# A nanobody against a DUF1285 protein

A proline on one strand of the target, a DUF1285 domain-containing protein from Pseudomonadota, meets all three CDR loops of this nanobody. Every structure and outcome here comes from computation, with no assay behind it.

Target sequence: MAIAADGTWYHEGVPIKRTELWQLFAGILRREGDSEFYLVTPVEKCRVKVVLHPLIIIDFSSSVGTDGPQLSASLNAGGCFPVSADYPLKPESRAGGAAYIELPHGLTALCSRSAWYRLVDMADEAHSIVSHGSRFFLA

Starting binder: QVQLVESGGGLVQAGGSLRLSCAASGSISSANFIGWYRQAPGKQRELVAAILFKSDIKYADSVKGRFTLSRDNAKNTVYLQMNSLKPEDTAVYYCNVLIGGDYWGQGTQVTVSS

In silico complex, binder last:
């Protein structure tokens, strides 16, 4: 099992095209103490080769809360995460200036091209995003 | 440092209109947040309207359809057009801008009589 740099899942060199199938696998994906990724079940764990990041941010949405602006990241595997000190945005130097978010279970998600361009358009003159009371630099 | 000065408050009868202005001492066009808050005596400060991430405009439910947030980047000014005013809109209105730092104006009083 492998996940390509663009987030495509492969089984024995063949792309998994059924979205519901690889999303199910994403739900049991964990980064372990050896910094490797595994599909973890009650009875076994299977190593997954991850080329860059295991997940993809496909969109952002915004709202206002007690601490001011709030930005939320939507993932290709489903679910949303607040851009916050618990789930920080960080620059990814290997991806030509994109950003990624840190997630539970040691996982990460890289901005898609369209999500990245939206994020850059949102950023201030310092190339930063304030969300949930914290400031994150995109470069 | 950015300085913010609110104006346009005053006394108005219910059903009337006011336009609040927030003039900034420098450019705020790239701000992550530009917003209006209000605080009535004995109550917590609450969000009224905001521009998020330069383009996403949000309103409190209590003011939707009555208030309109806008800006003039050339004048470094943000406006709150308040229509169909009600006595419960009576408060001090504050401008807040997040641009490198967190900046607040001193507030402008709005009083809506019945």
């Amino acid at each position: 099992m492998a996940i390509a740099a663009d987030g495509t899942w492969y089984h024995e060199g063949v792309p998994i095209k059924r979205t519901e199938l690889w999303q199910l696998f994403a739900g049991i994906l964990r980064r372990e103490g050896d910094s490797e990724f595994y599909l973890v079940t009650p009875v076994e764990k299977c190593r997954v080769k991850v080329v860059l990041h295991p997940l993809i941010i496909i969109d952002f949405s915004s709202s206002v809360g007690t601490d001011g602006p709030q930005l939320s990241a939507s993932l290709n595997a489903g679910g949303c995460f607040p851009v916050s000190a618990d789930y920080p945005l960080k620059p990814e130097s290997r991806a030509g200036g994109a950003a990624y978010i840190e997630l539970p279970h040691g996982l990460t998600a890289l901005c898609s091209r369209s999500a990245w361009y939206r994020l850059v358009d949102m950023a201030d003159e310092a190339h930063s995003i304030v969300s949930h009371g914290s400031r994150f630099f995109l470069a | 440092q950015v300085q913010l000065v609110e104006s346009g408050g005053g006394l108005v009868q219910a059903g009337g209109s006011l336009r609040l202005s927030c003039a900034a001492s420098g450019s705020i066009s790239s701000a992550n947040f530009i917003g209006w808050y209000r605080q009535a005596p004995g109550k917590q400060r609450e969000l009224v309207a905001a521009i998020l991430f330069k383009s996403d405009i949000k309103y409190a439910d209590s003011v939707k359809g009555r208030f309109t947030l806008s800006r003039d980047n050339a004048k470094n000014t943000v406006y709150l057009q308040m229509n169909s005013l009600k006595p419960e809109d009576t408060a001090v209105y504050y401008c807040n801008v997040l641009i490198g730092g967190d900046y607040w104006g001193q507030g402008t009083q709005v009083t809506v009589s019945s």

Numbering is sequential along each chain and follows no antibody scheme. The proline is target Pro69, contacted at the start by binder Phe33 (CDR1), Leu52 and Phe53 (CDR2), and Leu98 (CDR3). Each step is compared with the parent sequence, the best design up to that point, and only improvements carry forward.

## Step 1: F53G and L98N

Together, F53G and L98N are expected to lower affinity for the target. In the parent sequence, Phe53 rests against target Ser62, Pro69, Leu71, Met122 and Ile129, and Leu98 against target Pro69 and Val130. The variant cannot be placed reliably. Lost hydrophobic packing is a likely cause, though neither change can be blamed individually.

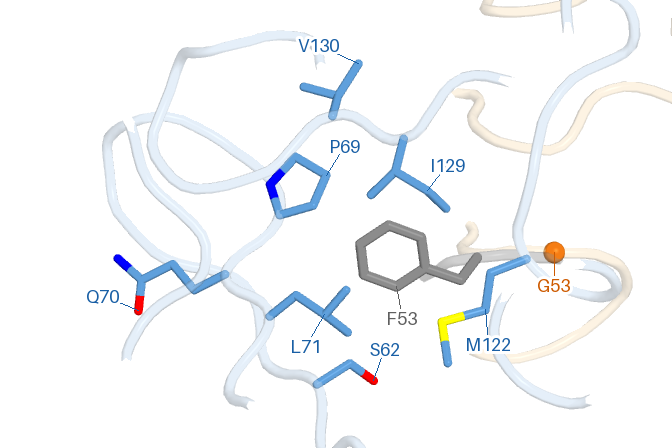
F53G with target Ser62, Pro69, Gln70, Leu71, Met122, Ile129 and Val130, showing the old side chain in gray, the new in orange and the target in blue. In every panel, a dashed line is a polar contact in that particular model; the text counts only contacts that most of the models share.

## Step 2: F33S

With F33S, the binder is predicted to be a looser partner. The CDR1 ring covers target Val64 and Pro69, and without it no dependable complex emerges. Serine is probably too small and polar to cover these nonpolar residues.

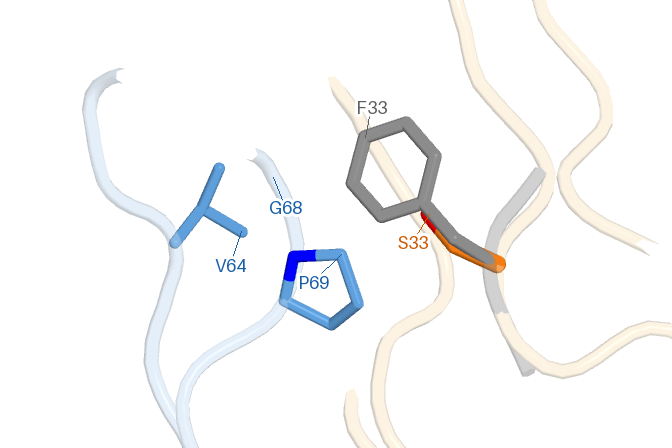
F33S laid onto the earlier design's pose, with target Val64, Gly68 and Pro69.

## Step 3: S55R

The S55R variant is modelled to bind more strongly than the parent sequence. Neither side chain at this CDR2 position touches the target consistently, so contacts do not explain the gain. Longer-range attraction to acidic target residues is one possibility. S55R carries forward.

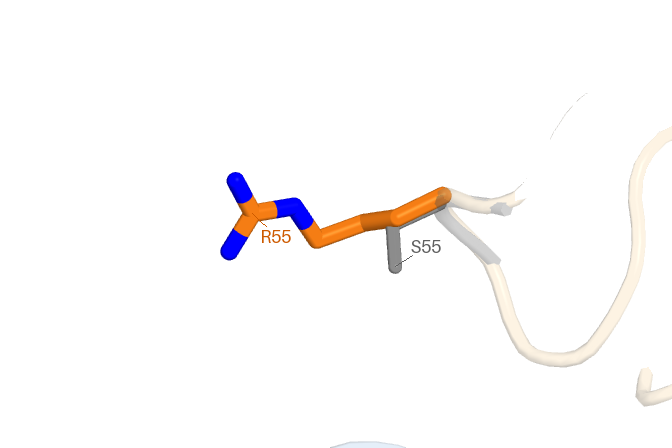
S55R, with no target residue close enough to be drawn.

## Step 4: G101D

Once G101D is introduced, the computed interaction weakens. Gly101 in CDR3 grazes target Arg135, whereas the variant sits differently and Asp101 only brushes target Val14. No salt bridge to the arginine appears. The loop may need glycine's flexibility or tolerate the charge poorly.

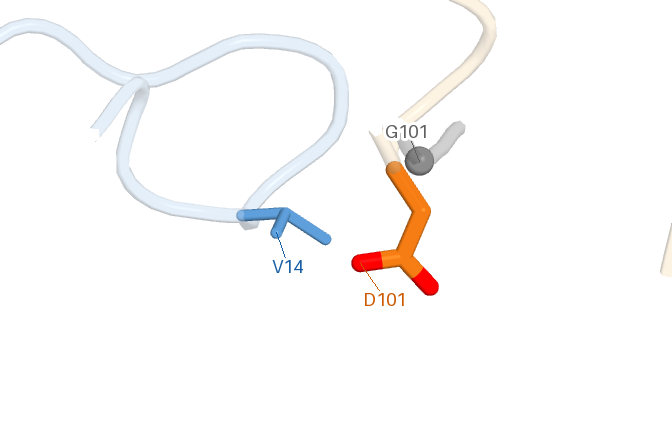
G101D with target Val14, the old binder laid onto the new pose.

## Step 5: L52I and F53Y

The binder takes on L52I and F53Y, and a large enhancement of predicted binding follows. In CDR2, Ile52 keeps leucine's contacts with target Ser62, Ser63 and Val64 and also reaches Pro69, which Leu52 misses in this parent sequence. Tyr53 retains the phenylalanine's packing, adds target Gln70, and hydrogen-bonds to the backbone of Gln70 and Val130. Binder Lys58 also gains a hydrogen bond to the backbone of target Ser62.

Tyrosine plausibly suits a hydrophobic pocket with exposed backbone groups, but the two changes share the credit. Both carry forward.

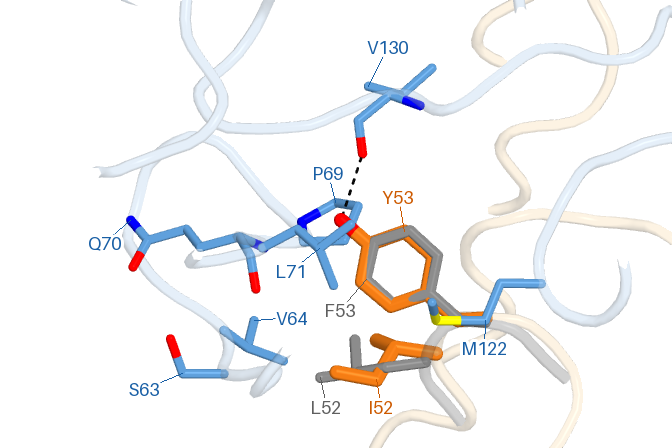
L52I and F53Y with target Ser63, Val64, Pro69, Gln70, Leu71, Met122 and Val130.

## Step 6: R55G

R55G is expected to reduce affinity. Arg55 lightly touches target Asp121 in the parent sequence, while glycine makes no lasting contact. Binder Gly100 also loses its backbone hydrogen bond to target Arg135. Arginine outperforms both serine and glycine, which fits a benefit from positive charge near Asp121.

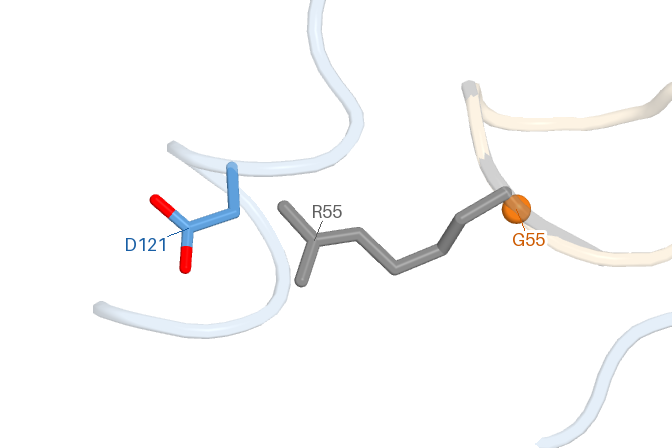
R55G with target Asp121.

## Step 7: Y53G

If Y53G is built in, the target is predicted to find the binder a far looser partner. The ring's packing and hydrogen bonds give way to a glancing contact with target Met122, and binder Lys54 stops packing against that residue. Binder Asn32 trades its bond to the Val130 backbone for contacts with target Asp124, Ser128 and Arg135, which apparently cannot make up for an empty pocket.

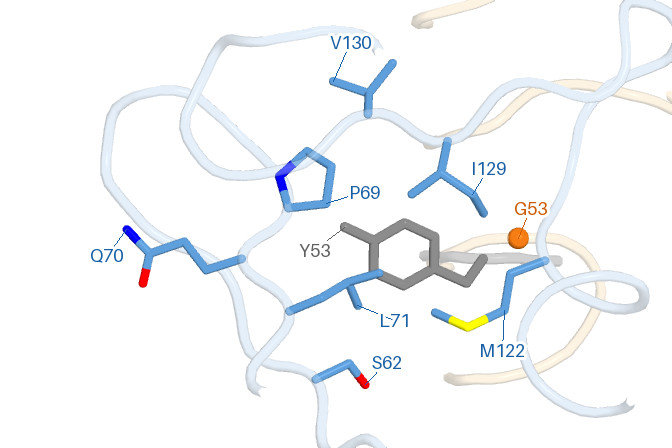
Y53G with target Ser62, Pro69, Gln70, Leu71, Met122, Ile129 and Val130.

## Step 8: K54S

In the prediction, the K54S variant binds less strongly than the parent sequence. Lys54 in CDR2 lies against target Met122 and hydrogen-bonds to the backbone of Asp121 and Ala123, at the end of a helix. Serine only skims Asp121 and Met122, probably being too short to do the same job. Binder Ser30 gains a bond to the backbone of target Glu125, while binder Gly100 loses its bond to Arg135.

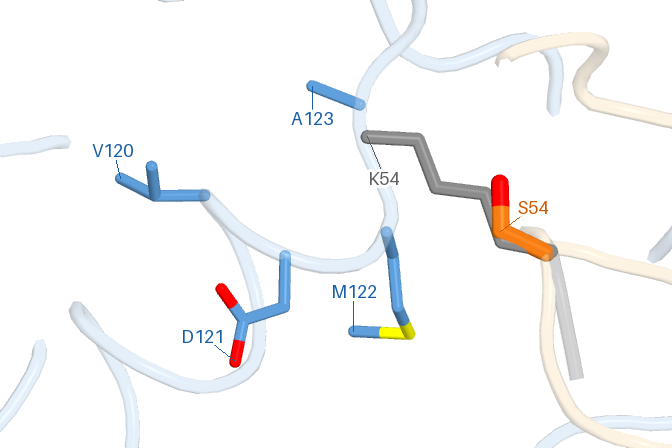
K54S with target Val120, Asp121, Met122 and Ala123.

## Step 9: S30Y

With S30Y in place, the modelled interaction weakens sharply. Ser30 in CDR1 nestles against target loop residues Asp124 and Glu125, and the variant has no trustworthy placement. There may be too little room for a ring beside this loop.

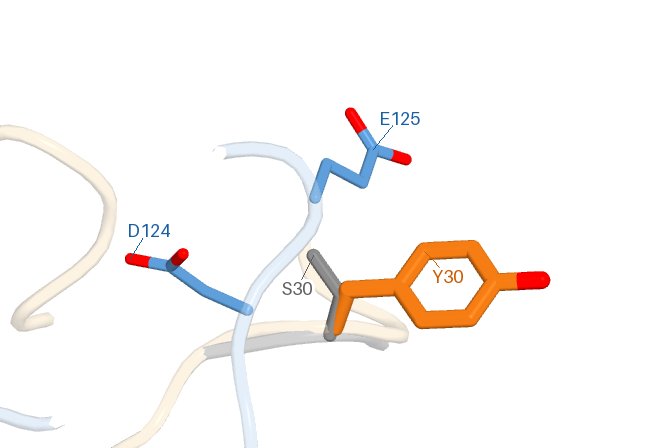
S30Y laid onto the earlier design's pose, with target Asp124 and Glu125.

## Step 10: D56G and G100L

The binder is changed by D56G and G100L, and predicted binding is severely impaired. In the parent sequence, Asp56 in CDR2 hydrogen-bonds to target Ser62, and the Gly100 backbone in CDR3 to target Arg135. The variant's position is uncertain. Losing the aspartate, adding the leucine or both could be responsible.

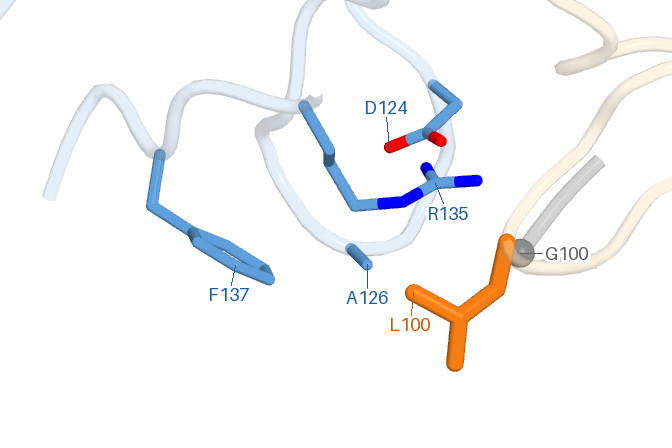
G100L laid onto the earlier design's pose, with target Asp124, Ala126, Arg135 and Phe137.

## Step 11: K54W

K54W is expected to lower affinity greatly. No convincing complex is found once Lys54, with its bonds to target Asp121 and Ala123, is replaced. Since small serine and bulky tryptophan both fall short, the helix end probably favors lysine's flexible reach and positive tip.

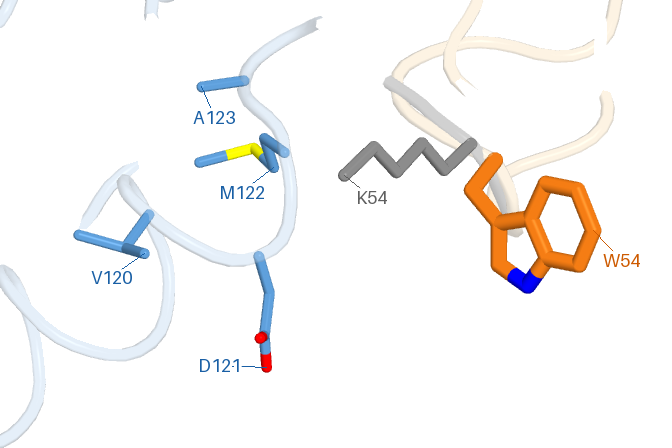
K54W laid onto the earlier design's pose, with target Val120, Asp121, Met122 and Ala123.

## Step 12: Y53S

Engineering in Y53S makes the binder a much looser partner in the prediction. Tyr53 fills the pocket around target Leu71, Met122 and Ile129, whereas the serine variant finds no clear position. As with glycine, the missing ring is the likely cause, and a hydroxyl on a short side chain seems no substitute.

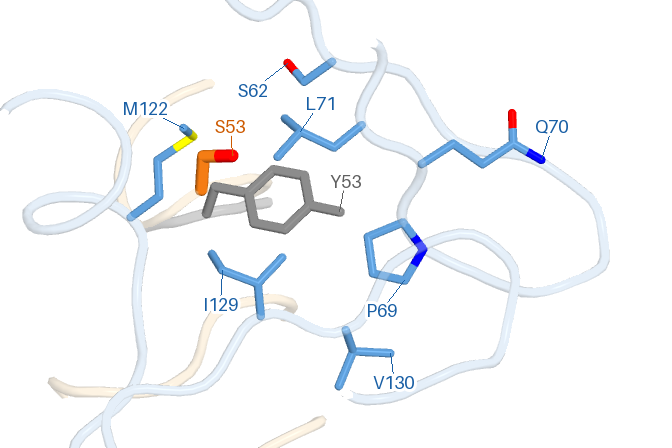
Y53S laid onto the earlier design's pose, with target Ser62, Pro69, Gln70, Leu71, Met122, Ile129 and Val130.

## Step 13: I52N

The I52N variant is computed to bind far less strongly than the parent sequence. Ile52 lies along target Ser62, Ser63, Val64 and Pro69. Asn52 holds no stable contact, and the binder sits differently. The side chains are similar in size, which suggests that nonpolar character matters here.

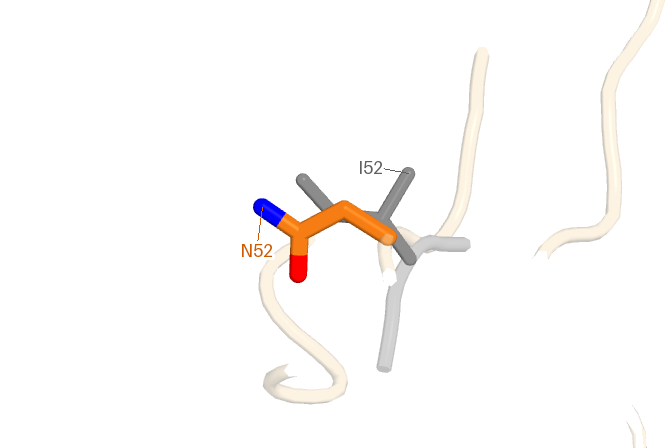
I52N, the old binder laid onto the new pose, with no target residue close enough to be drawn.

## Step 14: G100Y

Once G100Y is introduced, the predicted interaction persists at about the same strength. The CDR3 backbone bond to target Arg135 gives way to faint contacts with Asp124, Glu125, Ala126 and Arg135. That bond seems dispensable, and the position appears to have room for bulk. The parent sequence keeps glycine.

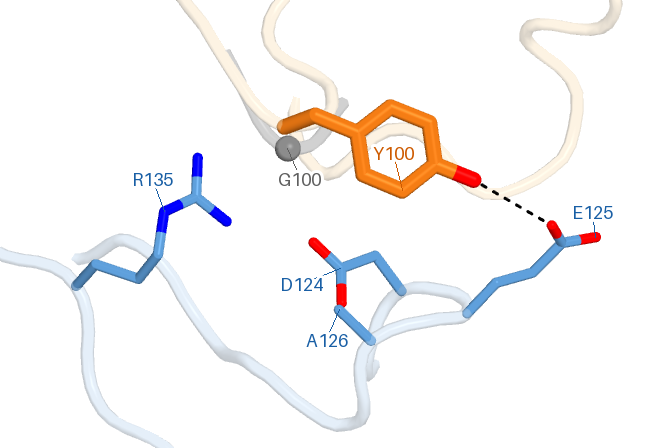
G100Y with target Asp124, Glu125, Ala126 and Arg135.

## Step 15: L98I

The binder is changed by L98I, and modelled binding improves. In this parent sequence, Leu98 in CDR3 contacts only target Pro69. Ile98 also reaches Val130, as leucine does in the starting design, and binder Ser30 gains a hydrogen bond to the backbone of target Glu125. Branching closer to the backbone may fit this nonpolar patch better. L98I is kept.

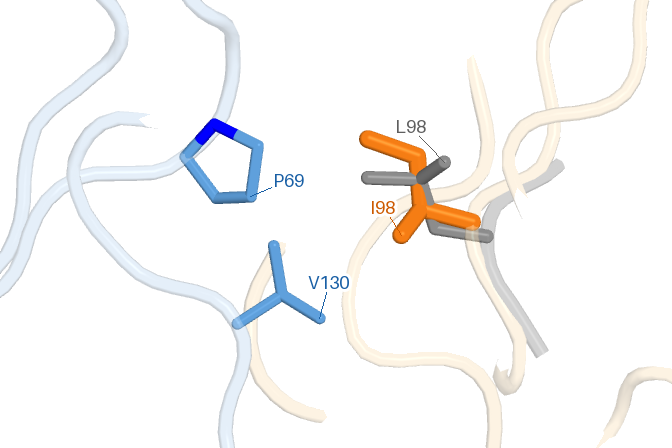
L98I with target Pro69 and Val130.

## The design with L52I, F53Y, S55R and L98I

The best design overall is predicted to bind far better than the starting binder, and its interface is modelled with confidence.

Final binder: QVQLVESGGGLVQAGGSLRLSCAASGSISSANFIGWYRQAPGKQRELVAAIIYKRDIKYADSVKGRFTLSRDNAKNTVYLQMNSLKPEDTAVYYCNVIIGGDYWGQGTQVTVSS

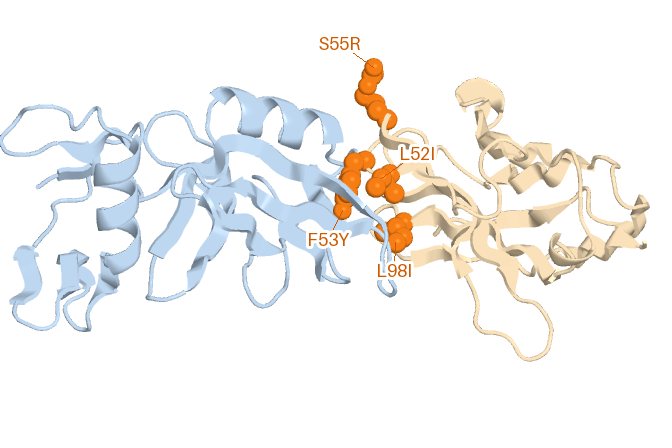
The final complex, with the target in pale blue, the binder in pale orange and the side chains that differ from the start as orange spheres.

## What this target wants from a binder

The predictions favor a hydrophobic core around target Pro69. Binder position 53 anchors it with an aromatic ring, and tyrosine there also bonds to the target backbone. Around it, the favored binder residues are nonpolar: isoleucine at 52 and phenylalanine at 33 against target Val64, and isoleucine at 98 against target Val130.

At the rim, they favor lysine at binder position 54 for the target's helix end, arginine at 55 near target Asp121, and a small residue at 30. Binder Asn32, Asp56 and Lys58 supply further hydrogen bonds, and framework Leu47 covers target Val64, though none is tested alone. Binder position 100 tolerates tyrosine without gain.

The changes to avoid in the binder, by these predictions, are removing the ring at 33 or 53, making 52 polar, adding bulk at 30, replacing the basic residues at 54 and 55, and placing aspartate at 101.